Q: The target is a DUF1048 domain-containing protein from Nocardia wallacei, possibly just one domain of it. Its sequence is: MGIRDIVEGKREWRAHMARVKSLPSDYQIVYQEMQKYFFKVGPVELADGSLLSGVVDFFEEGVADGKGVMELIGDDVAAFCDDLIKDSPTYADIYQAAAREATPGTK

The starting binder is an antibody Fv, numbered sequentially along its heavy and light chains: VH: EVQLVESGGGLVQPGGSLRLSCAASGFPLYGFAIHWVRQAPGKGLEWVAYIFAYKNKISYADSVKGRFTISADTSKNTAYLQMNSLRAEDTAVYYCARVPVLGFLEDLLGDDLDDIYWGQGTLVTVSS VL: DIQMTQSPSSLSASVGDRVTITCRASQSIDDVLAWYQQKPGKAPKLLIYSADILESGVPSRFSGSRSGTDFTLTISSLQPEDFATYYCQQDYNDGWTFGQGTKVEIK

The predicted pose of the binder on its target:
């Protein structure tokens, strides 16, 4: 695990984001809100890329079906995101526990 | 602020043991590969081991296999290098370095982080 | 294991000189080679990855090239702050191998 993995990871991520940028503008706005939400919550499925790749796959199908993004996912983006990850552990729980031990008595 | 702080170095006799720590702050250790690299005084760099805790991937240099054990405690955001059966040739400054192997980290952590971030090192001296 | 043979072991040059450092891999490693700069008492700093890609914030006087298993770091016009030791590093296999280093001394 090294420089090669950094380069491959960045290339794969940029290709993923290029797929996002090819979506209609309403889909892009919602995708960015979903990405922001998942980065805040930190589900472990972020690490293998399947969660966000699956979201884009689903959105591309909705576009092909001629649907608007809110028709596809409903009007509560956070509820949809919560349903996608309802059984997943998160990095935030792990990181917050570690951060508390690393900075005792100063916060 | 991102920090990696090595500790646990010191003077030890041949055949002895030490445990080095690599304490991470400002980022979750879980999502990164953590490497140990050592440098003997006046010598070049030598890779020792890595751990990628998310996928439980571990690898060692041949020179340390069977004597050194790398591990991580994600609840403490810390990686460890347990060094047993120490020899004089293990005398070195030991660096830990983090490697952002997950592509989304580029957007999560921002552009102001180096691709490979190194700690300051901890000195291990193996001498009679 | 992959061996990295780096040359020269040391060199002396004047400010403004063109400096060339080479590494040879014992087998094909594609372009999976990095160059590091290390100043006394400091951790290494990544300069070049994937043989010829400059890390962010690194001056453009640094460049890398590849011909088969031969890799070259070039400093086009040596500056006083370029006094350091330089290492090549392969990352092709599951583990790193460094060259033995090249010490660059400013006359």
């Amino acid at each position: 695990m090294g420089i090669r993995d950094i380069v491959e990871g960045k290339r794969e991520w940029r290709a993923h984001m290029a797929r996002v940028k090819s979506l209609p503008s309403d889909y892009q706005i919602v995708y960015q809100e979903m990405q922001k939400y998942f980065f805040k919550v930190g589900p472990v499925e972020l690490a293998d890329g399947s969660l966000l790749s699956g979201v884009v796959d689903f959105f591309e199908e909705g576009v092909a079906d001629g649907k608007g993004v809110m028709e596809l996912i409903g009007d509560d983006v956070a509820a949809f995101c919560d349903d996608l990850i309802k059984d997943s552990p998160t990095y935030a729980d792990i990181y917050q526990a570690a951060a508390r031990e690393a900075t005792p008595g100063t916060k | 602020e991102v920090q990696l702080v090595e500790s646990g170095g010191g003077l030890v006799q041949p055949g002895g043991s030490l445990r080095l720590s690599c304490a991470a702050s400002g980022f979750p250790l879980y999502g990164f590969a953590i490497h140990w690299v050592r440098q003997a005084p006046g010598k070049g760099l030598e890779w020792v081991a890595y751990i990628f805790a998310y996928k439980n991937k571990i690898s060692y240099a041949d020179s340390v296999k069977g004597r050194f054990t790398i591990s991580a405690d994600t609840s403490k955001n810390t990686a460890y290098l347990q060094m047993n059966s120490l020899r004089a040739e293990d005398t070195a400054v030991y660096y830990c370095a983090r490697v952002p192997v997950l592509g989304f980290l580029e957007d999560l952590l921002g552009d102001d982080l180096d691709d490979i971030y190194w700690g300051q090192g901890t000195l291990v001296t193996v001498s009679s | 294991d992959i061996q990295m043979t780096q040359s020269p072991s040391s060199l002396s040059a004047s400010v403004g000189d063109r400096v060339t450092i080479t590494c040879r891999a014992s087998q094909s490693i594609d372009d999976v080679l990095a160059w590091y700069q290390q100043k006394p008492g400091k951790a290494p700093k990544l300069l070049i990855y994937s043989a010829d890609i400059l890390e962010s914030g690194v001056p453009s006087r640094f460049s890398g090239s590849r011909s088969g298993t031969d890799f070259t770091l070039t400093i086009s016009s040596l500056q006083p702050e370029d006094f350091a030791t330089y290492y090549c590093q392969q990352d092709y296999n599951d583990g790193w191998t460094f060259g033995q280093g090249t010490k660059v001394e400013i006359k």

Where does it sit?

A: It covers the target's N-terminus, from Met1 along a helix carrying Ile3, Ile6, Lys10 and Trp13, and reaches target Phe39, Val44, Ala47, Tyr91 and Tyr95. All structures and binding outcomes here come from computer prediction rather than measurement.

Q: The first round is heavy G31F + D115N. Gly31 in CDR-H1 has no steady contact, while Asp115 in CDR-H3 touches target Ile6 and forms a salt bridge with Lys10. What happens?

A: Predicted affinity increases, and this becomes the parent sequence. Phe31 lies against target Ala47 and Tyr91, while Asn115 keeps Ile6 and hydrogen-bonds to Lys10. The added nonpolar contact may help, but neither substitution can be credited alone.

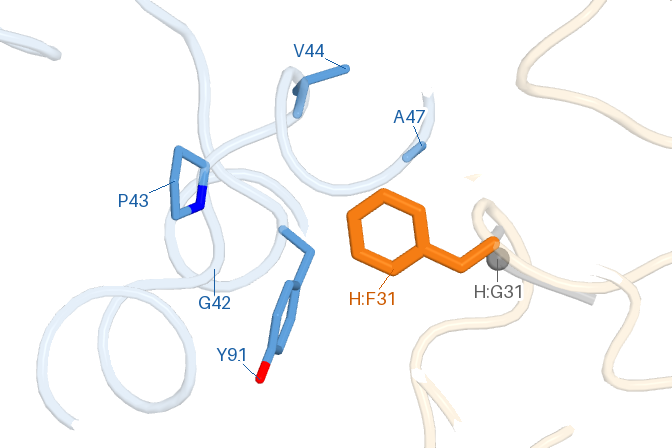
Heavy G31F near target Val44, Ala47 and Tyr91, with the old residue gray, the new orange and the target blue. In every panel, a dashed line is a polar contact in that particular model; the text counts only contacts that most of the models share.

Q: What about heavy Y54L + P100F? Tyr54 in CDR-H2 contacts target Val44 and Ala47 and hydrogen-bonds to Asp48. Pro100 in CDR-H3 rests on target Ile6.

A: Predicted affinity is about the same, so the parent sequence stays. Leu54 keeps only Ala47, and Phe100 merely grazes Ile6. The lost contacts may matter little, or the two effects may cancel.

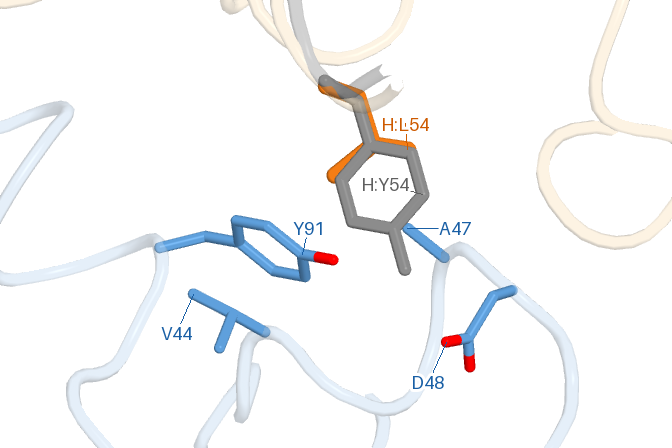
Heavy Y54L near target Val44, Ala47 and Asp48.

Q: And heavy Y30W + light Y92W? Tyr30 in CDR-H1 touches target Val44. Tyr92 in CDR-L3 lies against target Arg4 and hydrogen-bonds to it through its own backbone.

A: The pair is predicted to be tolerated, without benefit, and is not kept. Trp30 also reaches target Tyr91 and Ile94, and Trp92 preserves both Arg4 interactions. A wider footprint is apparently not enough.

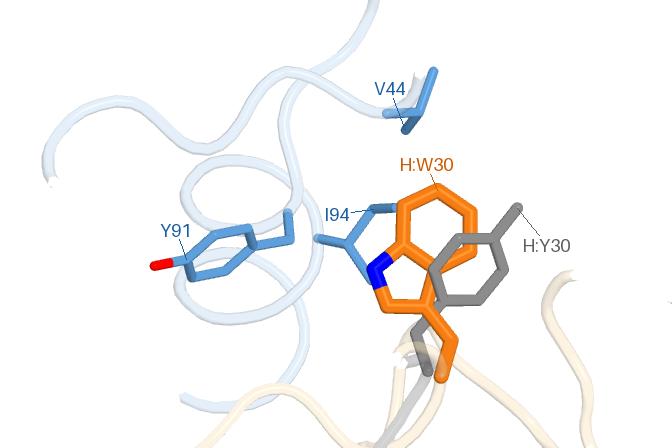
Heavy Y30W near target Val44, Tyr91 and Ile94.

Q: How does heavy K55D + P100A + L102F fare? Lys55 in CDR-H2 brushes target Asp48. In CDR-H3, Pro100 contacts target Ile6 and Leu102 contacts Ala47.

A: It comes out ahead in the prediction, and all three carry forward. Asp55 has no steady contact, Ala100 hardly reaches Ile6, and Phe102 stays on Ala47. Heavy Glu106 gains a salt bridge with target Lys10. Removing proline might let the loop settle differently, or the ring might cover Ala47 better, but the contributions cannot be separated.

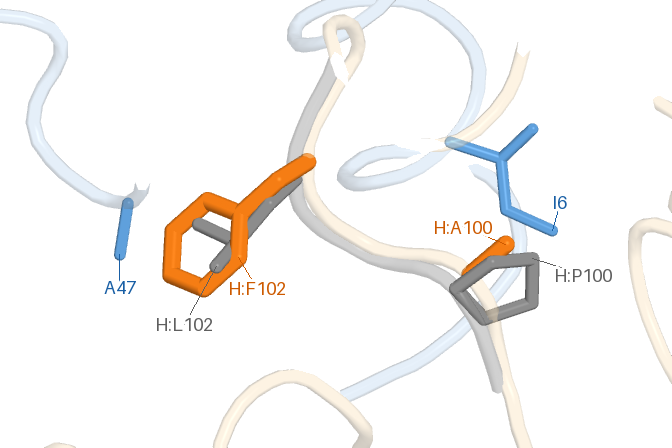
Heavy L102F + P100A near target Ile6 and Ala47.

Q: Heavy Asp107 in CDR-H3 sits against target Trp13 and Phe39, with a hydrogen bond to Trp13. What does D107L do?

A: Predicted affinity is lower, and aspartate stays. Leu107 touches both rings and target Gln35 but cannot hydrogen-bond, and heavy Glu106 loses a salt bridge with target Arg14. Despite the aromatic surroundings, a polar partner for Trp13 seems worth more than extra hydrocarbon.

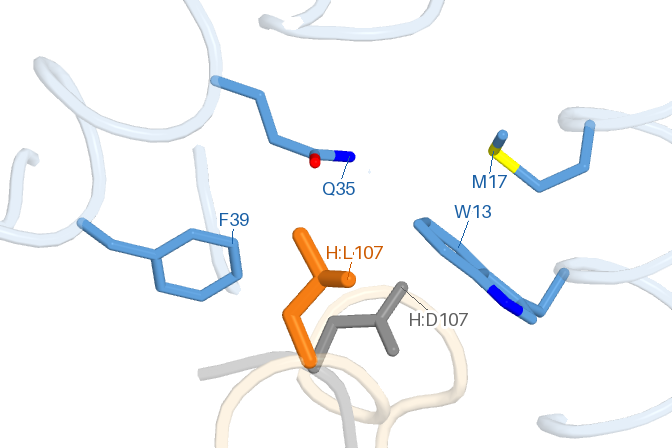
Heavy D107L near target Trp13, Gln35 and Phe39.

Q: Consider heavy G26P + heavy N115I + light L33I. Gly26 in CDR-H1 and Leu33 in CDR-L1 only skim target Tyr95 and Ile3, respectively. Asn115 contacts target Ile6 and hydrogen-bonds to Lys10.

A: This is expected to be a much weaker binder and is dropped. Pro26 and Ile33 remain marginal, while Ile115 keeps Ile6 but loses the Lys10 bond. Light Trp96 also loses its hydrogen bond to the target Met1 backbone. Those losses are plausible causes, though proline could also strain its loop.

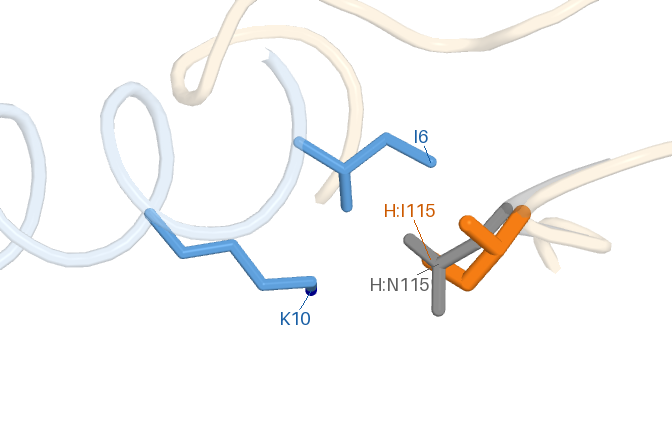
Heavy N115I near target Ile6 and Lys10.

Q: Heavy Tyr50 in CDR-H2 lies against target Met1. What comes of Y50L?

A: Predicted affinity hardly moves, so tyrosine remains. Leu50 still contacts Met1, and heavy Lys57 joins it, although light Trp96 loses its Met1 bond. The flexible, nonpolar methionine does not seem to require a ring here.

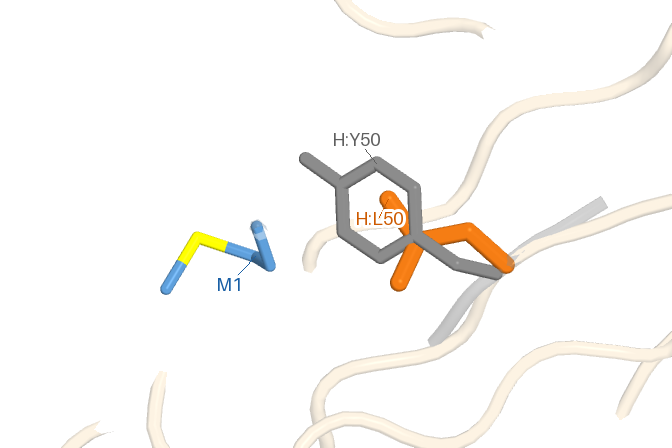
Heavy Y50L beside target Met1.

Q: Heavy Phe52, in the same loop, also touches target Met1. How about F52W?

A: It comes out level in the prediction and is not adopted. Trp52 touches the same methionine, so the larger ring apparently fits without adding anything useful.

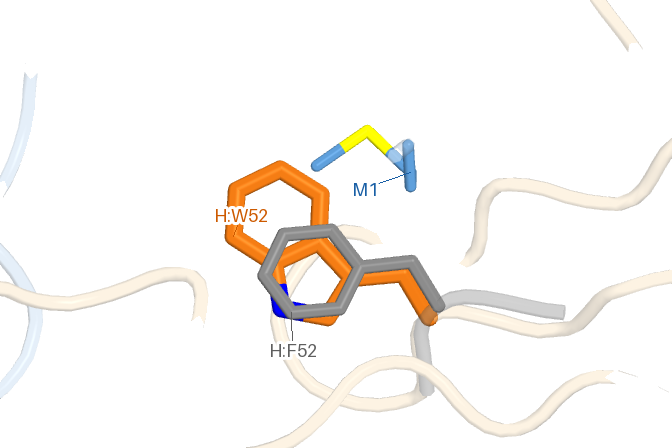
Heavy F52W beside target Met1.

Q: In the current parent sequence, heavy Tyr54 rests on target Ala47. What does Y54S do?

A: It is predicted to be advantageous and joins the parent sequence. Ser54 scarcely reaches Ala47, but heavy Tyr30 gains target Ala47 and Tyr91, and heavy Phe31 gains Leu46. A small side chain may let CDR-H1 settle closer. The earlier leucine could have been too bulky for that, though it came with another substitution.

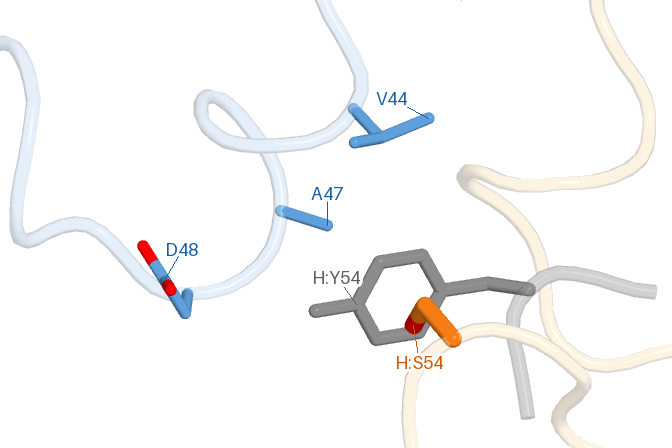
Heavy Y54S near target Val44, Ala47 and Asp48.

Q: Heavy Gly103 in CDR-H3 forms a backbone-to-backbone hydrogen bond with target Gly9. What follows from G103R?

A: Predicted affinity decreases sharply, and glycine stays. Arg103 presses against Gly9 and Lys10, the hydrogen bond disappears, and two positive charges sit close together. Crowding and repulsion probably both contribute.

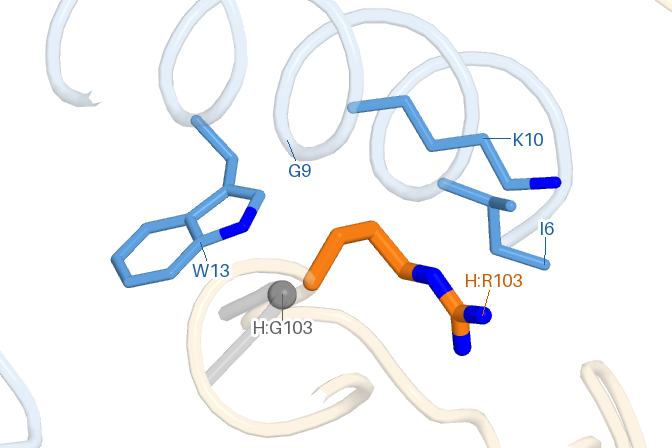
Heavy G103R near target Gly9, Lys10 and Trp13.

Q: And heavy G103P + light S50N? Gly103 has that same bond, while Ser50 in CDR-L2 brushes target Ile3 and Val7.

A: The pair falls far behind in the prediction and is discarded. Asn50 contacts Ile3 and Val7 more fully. Pro103 touches target Gly9 and Trp13, but the bond is again gone, and proline has no backbone NH to donate. Asn50's share is unknown, yet both replacements at 103 suggest that the close backbone approach depends on glycine.

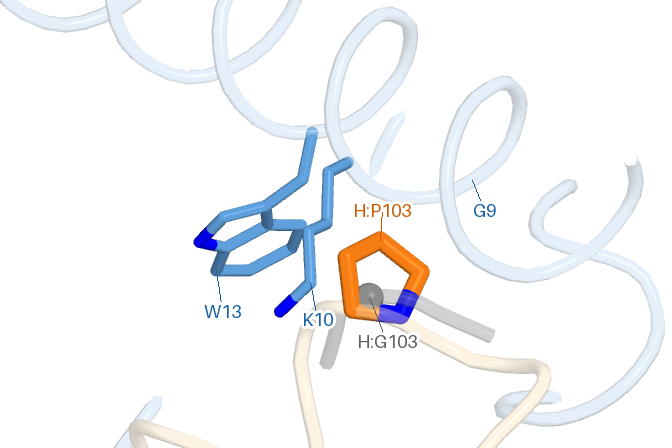
Heavy G103P near target Gly9, Lys10 and Trp13.

Q: Heavy Tyr30 now contacts target Val44, Ala47 and Tyr91. What about Y30F, which removes its hydroxyl?

A: Predicted affinity is essentially unchanged, and the parent sequence stands. Phe30 keeps only Val44. Every ring tried here touches that valine, so the other contacts may be dispensable.

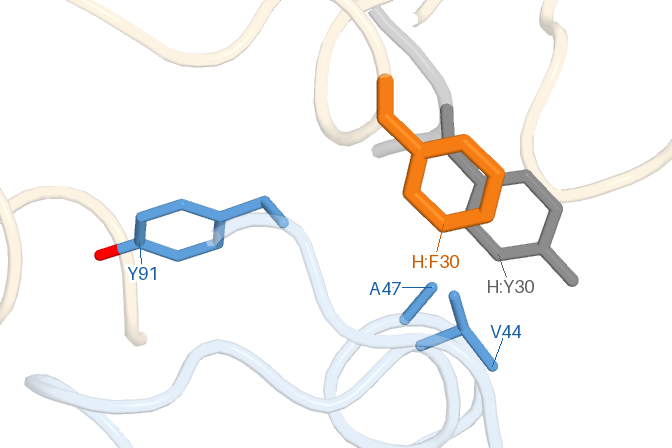
Heavy Y30F near target Val44, Ala47 and Tyr91.

Q: Take heavy V101Y + L109W, both in CDR-H3. Val101 sits against target Met1 and Asp5, and Leu109 grazes target Tyr95.

A: The combination is predicted to be severely damaging and is not kept. Tyr101 retains both partners, while Trp109 has no steady contact. Heavy Ala33 loses target Met1, and heavy Val99 loses target Gly2. Added bulk may disturb the fit around the N-terminus, but either substitution could be responsible.

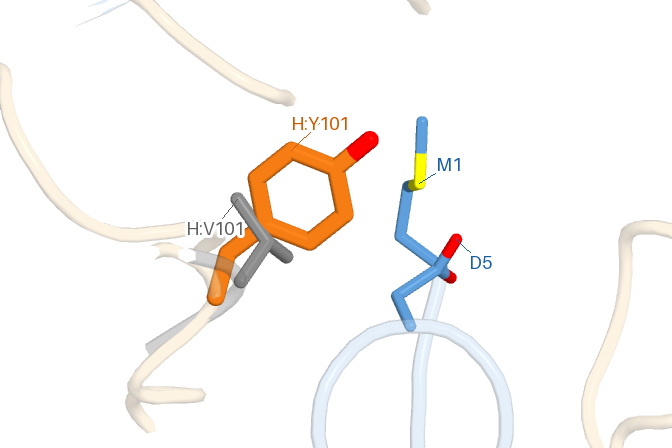
Heavy V101Y near target Met1 and Asp5.

Q: Heavy Phe27 in CDR-H1 only brushes target Ile94. What is the effect of F27G?

A: Predicted affinity holds steady, and the substitution is not adopted. Gly27 just skims target Tyr95. The ring seems to add little at the interface, though it might still support the antibody's fold.

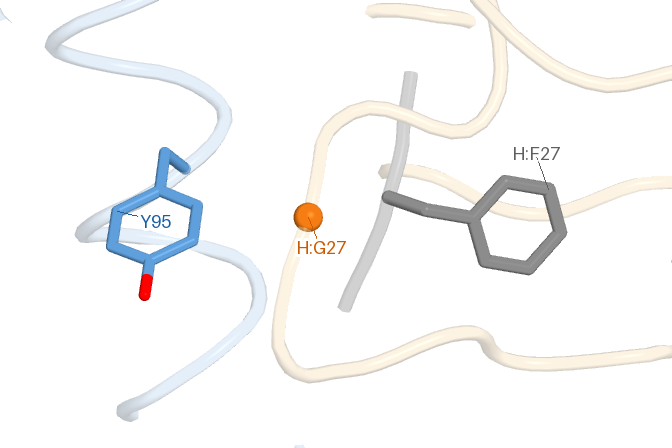
Heavy F27G near target Tyr95.

Q: What about heavy Y50W + E106W? Tyr50 contacts target Met1, and Glu106 in CDR-H3 forms a salt bridge with target Lys10.

A: The prediction shows no real difference, so neither is kept. Trp50 stays on Met1, Trp106 lies against Lys10, and light Tyr49 gains a hydrogen bond to that lysine. These new contacts may offset the lost salt bridge.

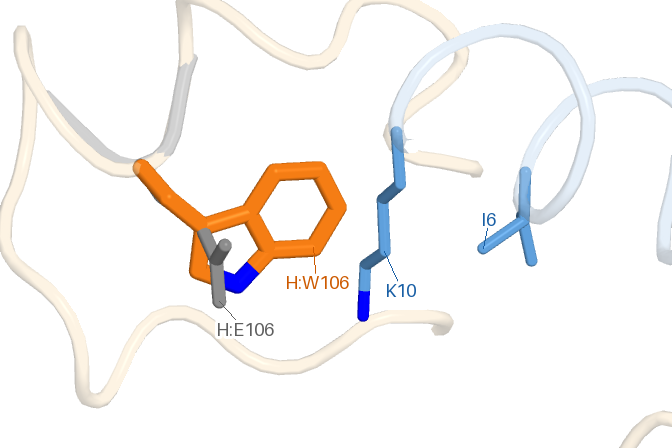
Heavy E106W near target Ile6 and Lys10.

Q: Which design is best overall?

A: The one carrying heavy G31F + Y54S + K55D + P100A + L102F + D115N, with the light chain unchanged. It is expected to be a far stronger binder than the start, and its interface is modelled with confidence. Its sequence is: VH: EVQLVESGGGLVQPGGSLRLSCAASGFPLYFFAIHWVRQAPGKGLEWVAYIFASDNKISYADSVKGRFTISADTSKNTAYLQMNSLRAEDTAVYYCARVAVFGFLEDLLGDDLDNIYWGQGTLVTVSS VL: DIQMTQSPSSLSASVGDRVTITCRASQSIDDVLAWYQQKPGKAPKLLIYSADILESGVPSRFSGSRSGTDFTLTISSLQPEDFATYYCQQDYNDGWTFGQGTKVEIK

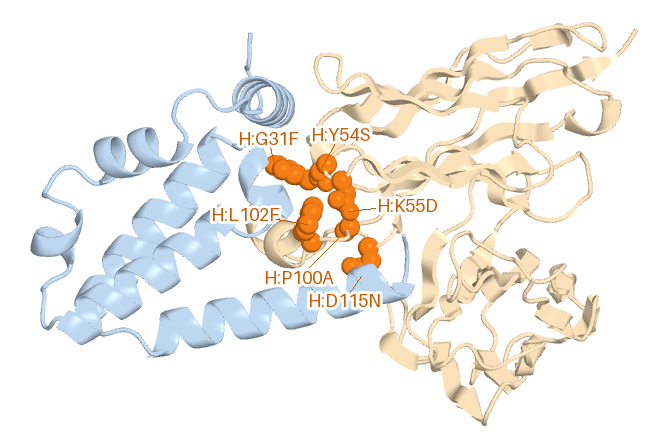
The final complex, with the target pale blue, the binder pale orange and side chains that differ from the start as orange spheres.

Q: What does this target want from a binder?

A: The predictions favor an enclosed N-terminus. Heavy Tyr50, Phe52 and Val101 surround target Met1, while heavy His35 and light Trp96 hydrogen-bond to its backbone, and light Asp91 bonds to that of target Ile3. Heavy 50 and 52 accept varied hydrophobic side chains.

Along the helix, they favor glycine at heavy 103 against target Gly9, a hydrogen-bonding aspartate at heavy 107 for Trp13, and probably a polar residue at heavy 115 for Lys10. Heavy Phe104 and Leu108 cover target Phe39, though neither is varied.

Around target Val44 and Ala47, the favored arrangement is rings at heavy 30, 31 and 102 beside a small residue at heavy 54. Of the retained substitutions, only Y54S is supported on its own.

The predictions argue against bulk, positive charge or proline at heavy 103, against trading the polar contacts at heavy 107 and perhaps 115 for hydrocarbon, and against enlarging heavy 101 and 109 together.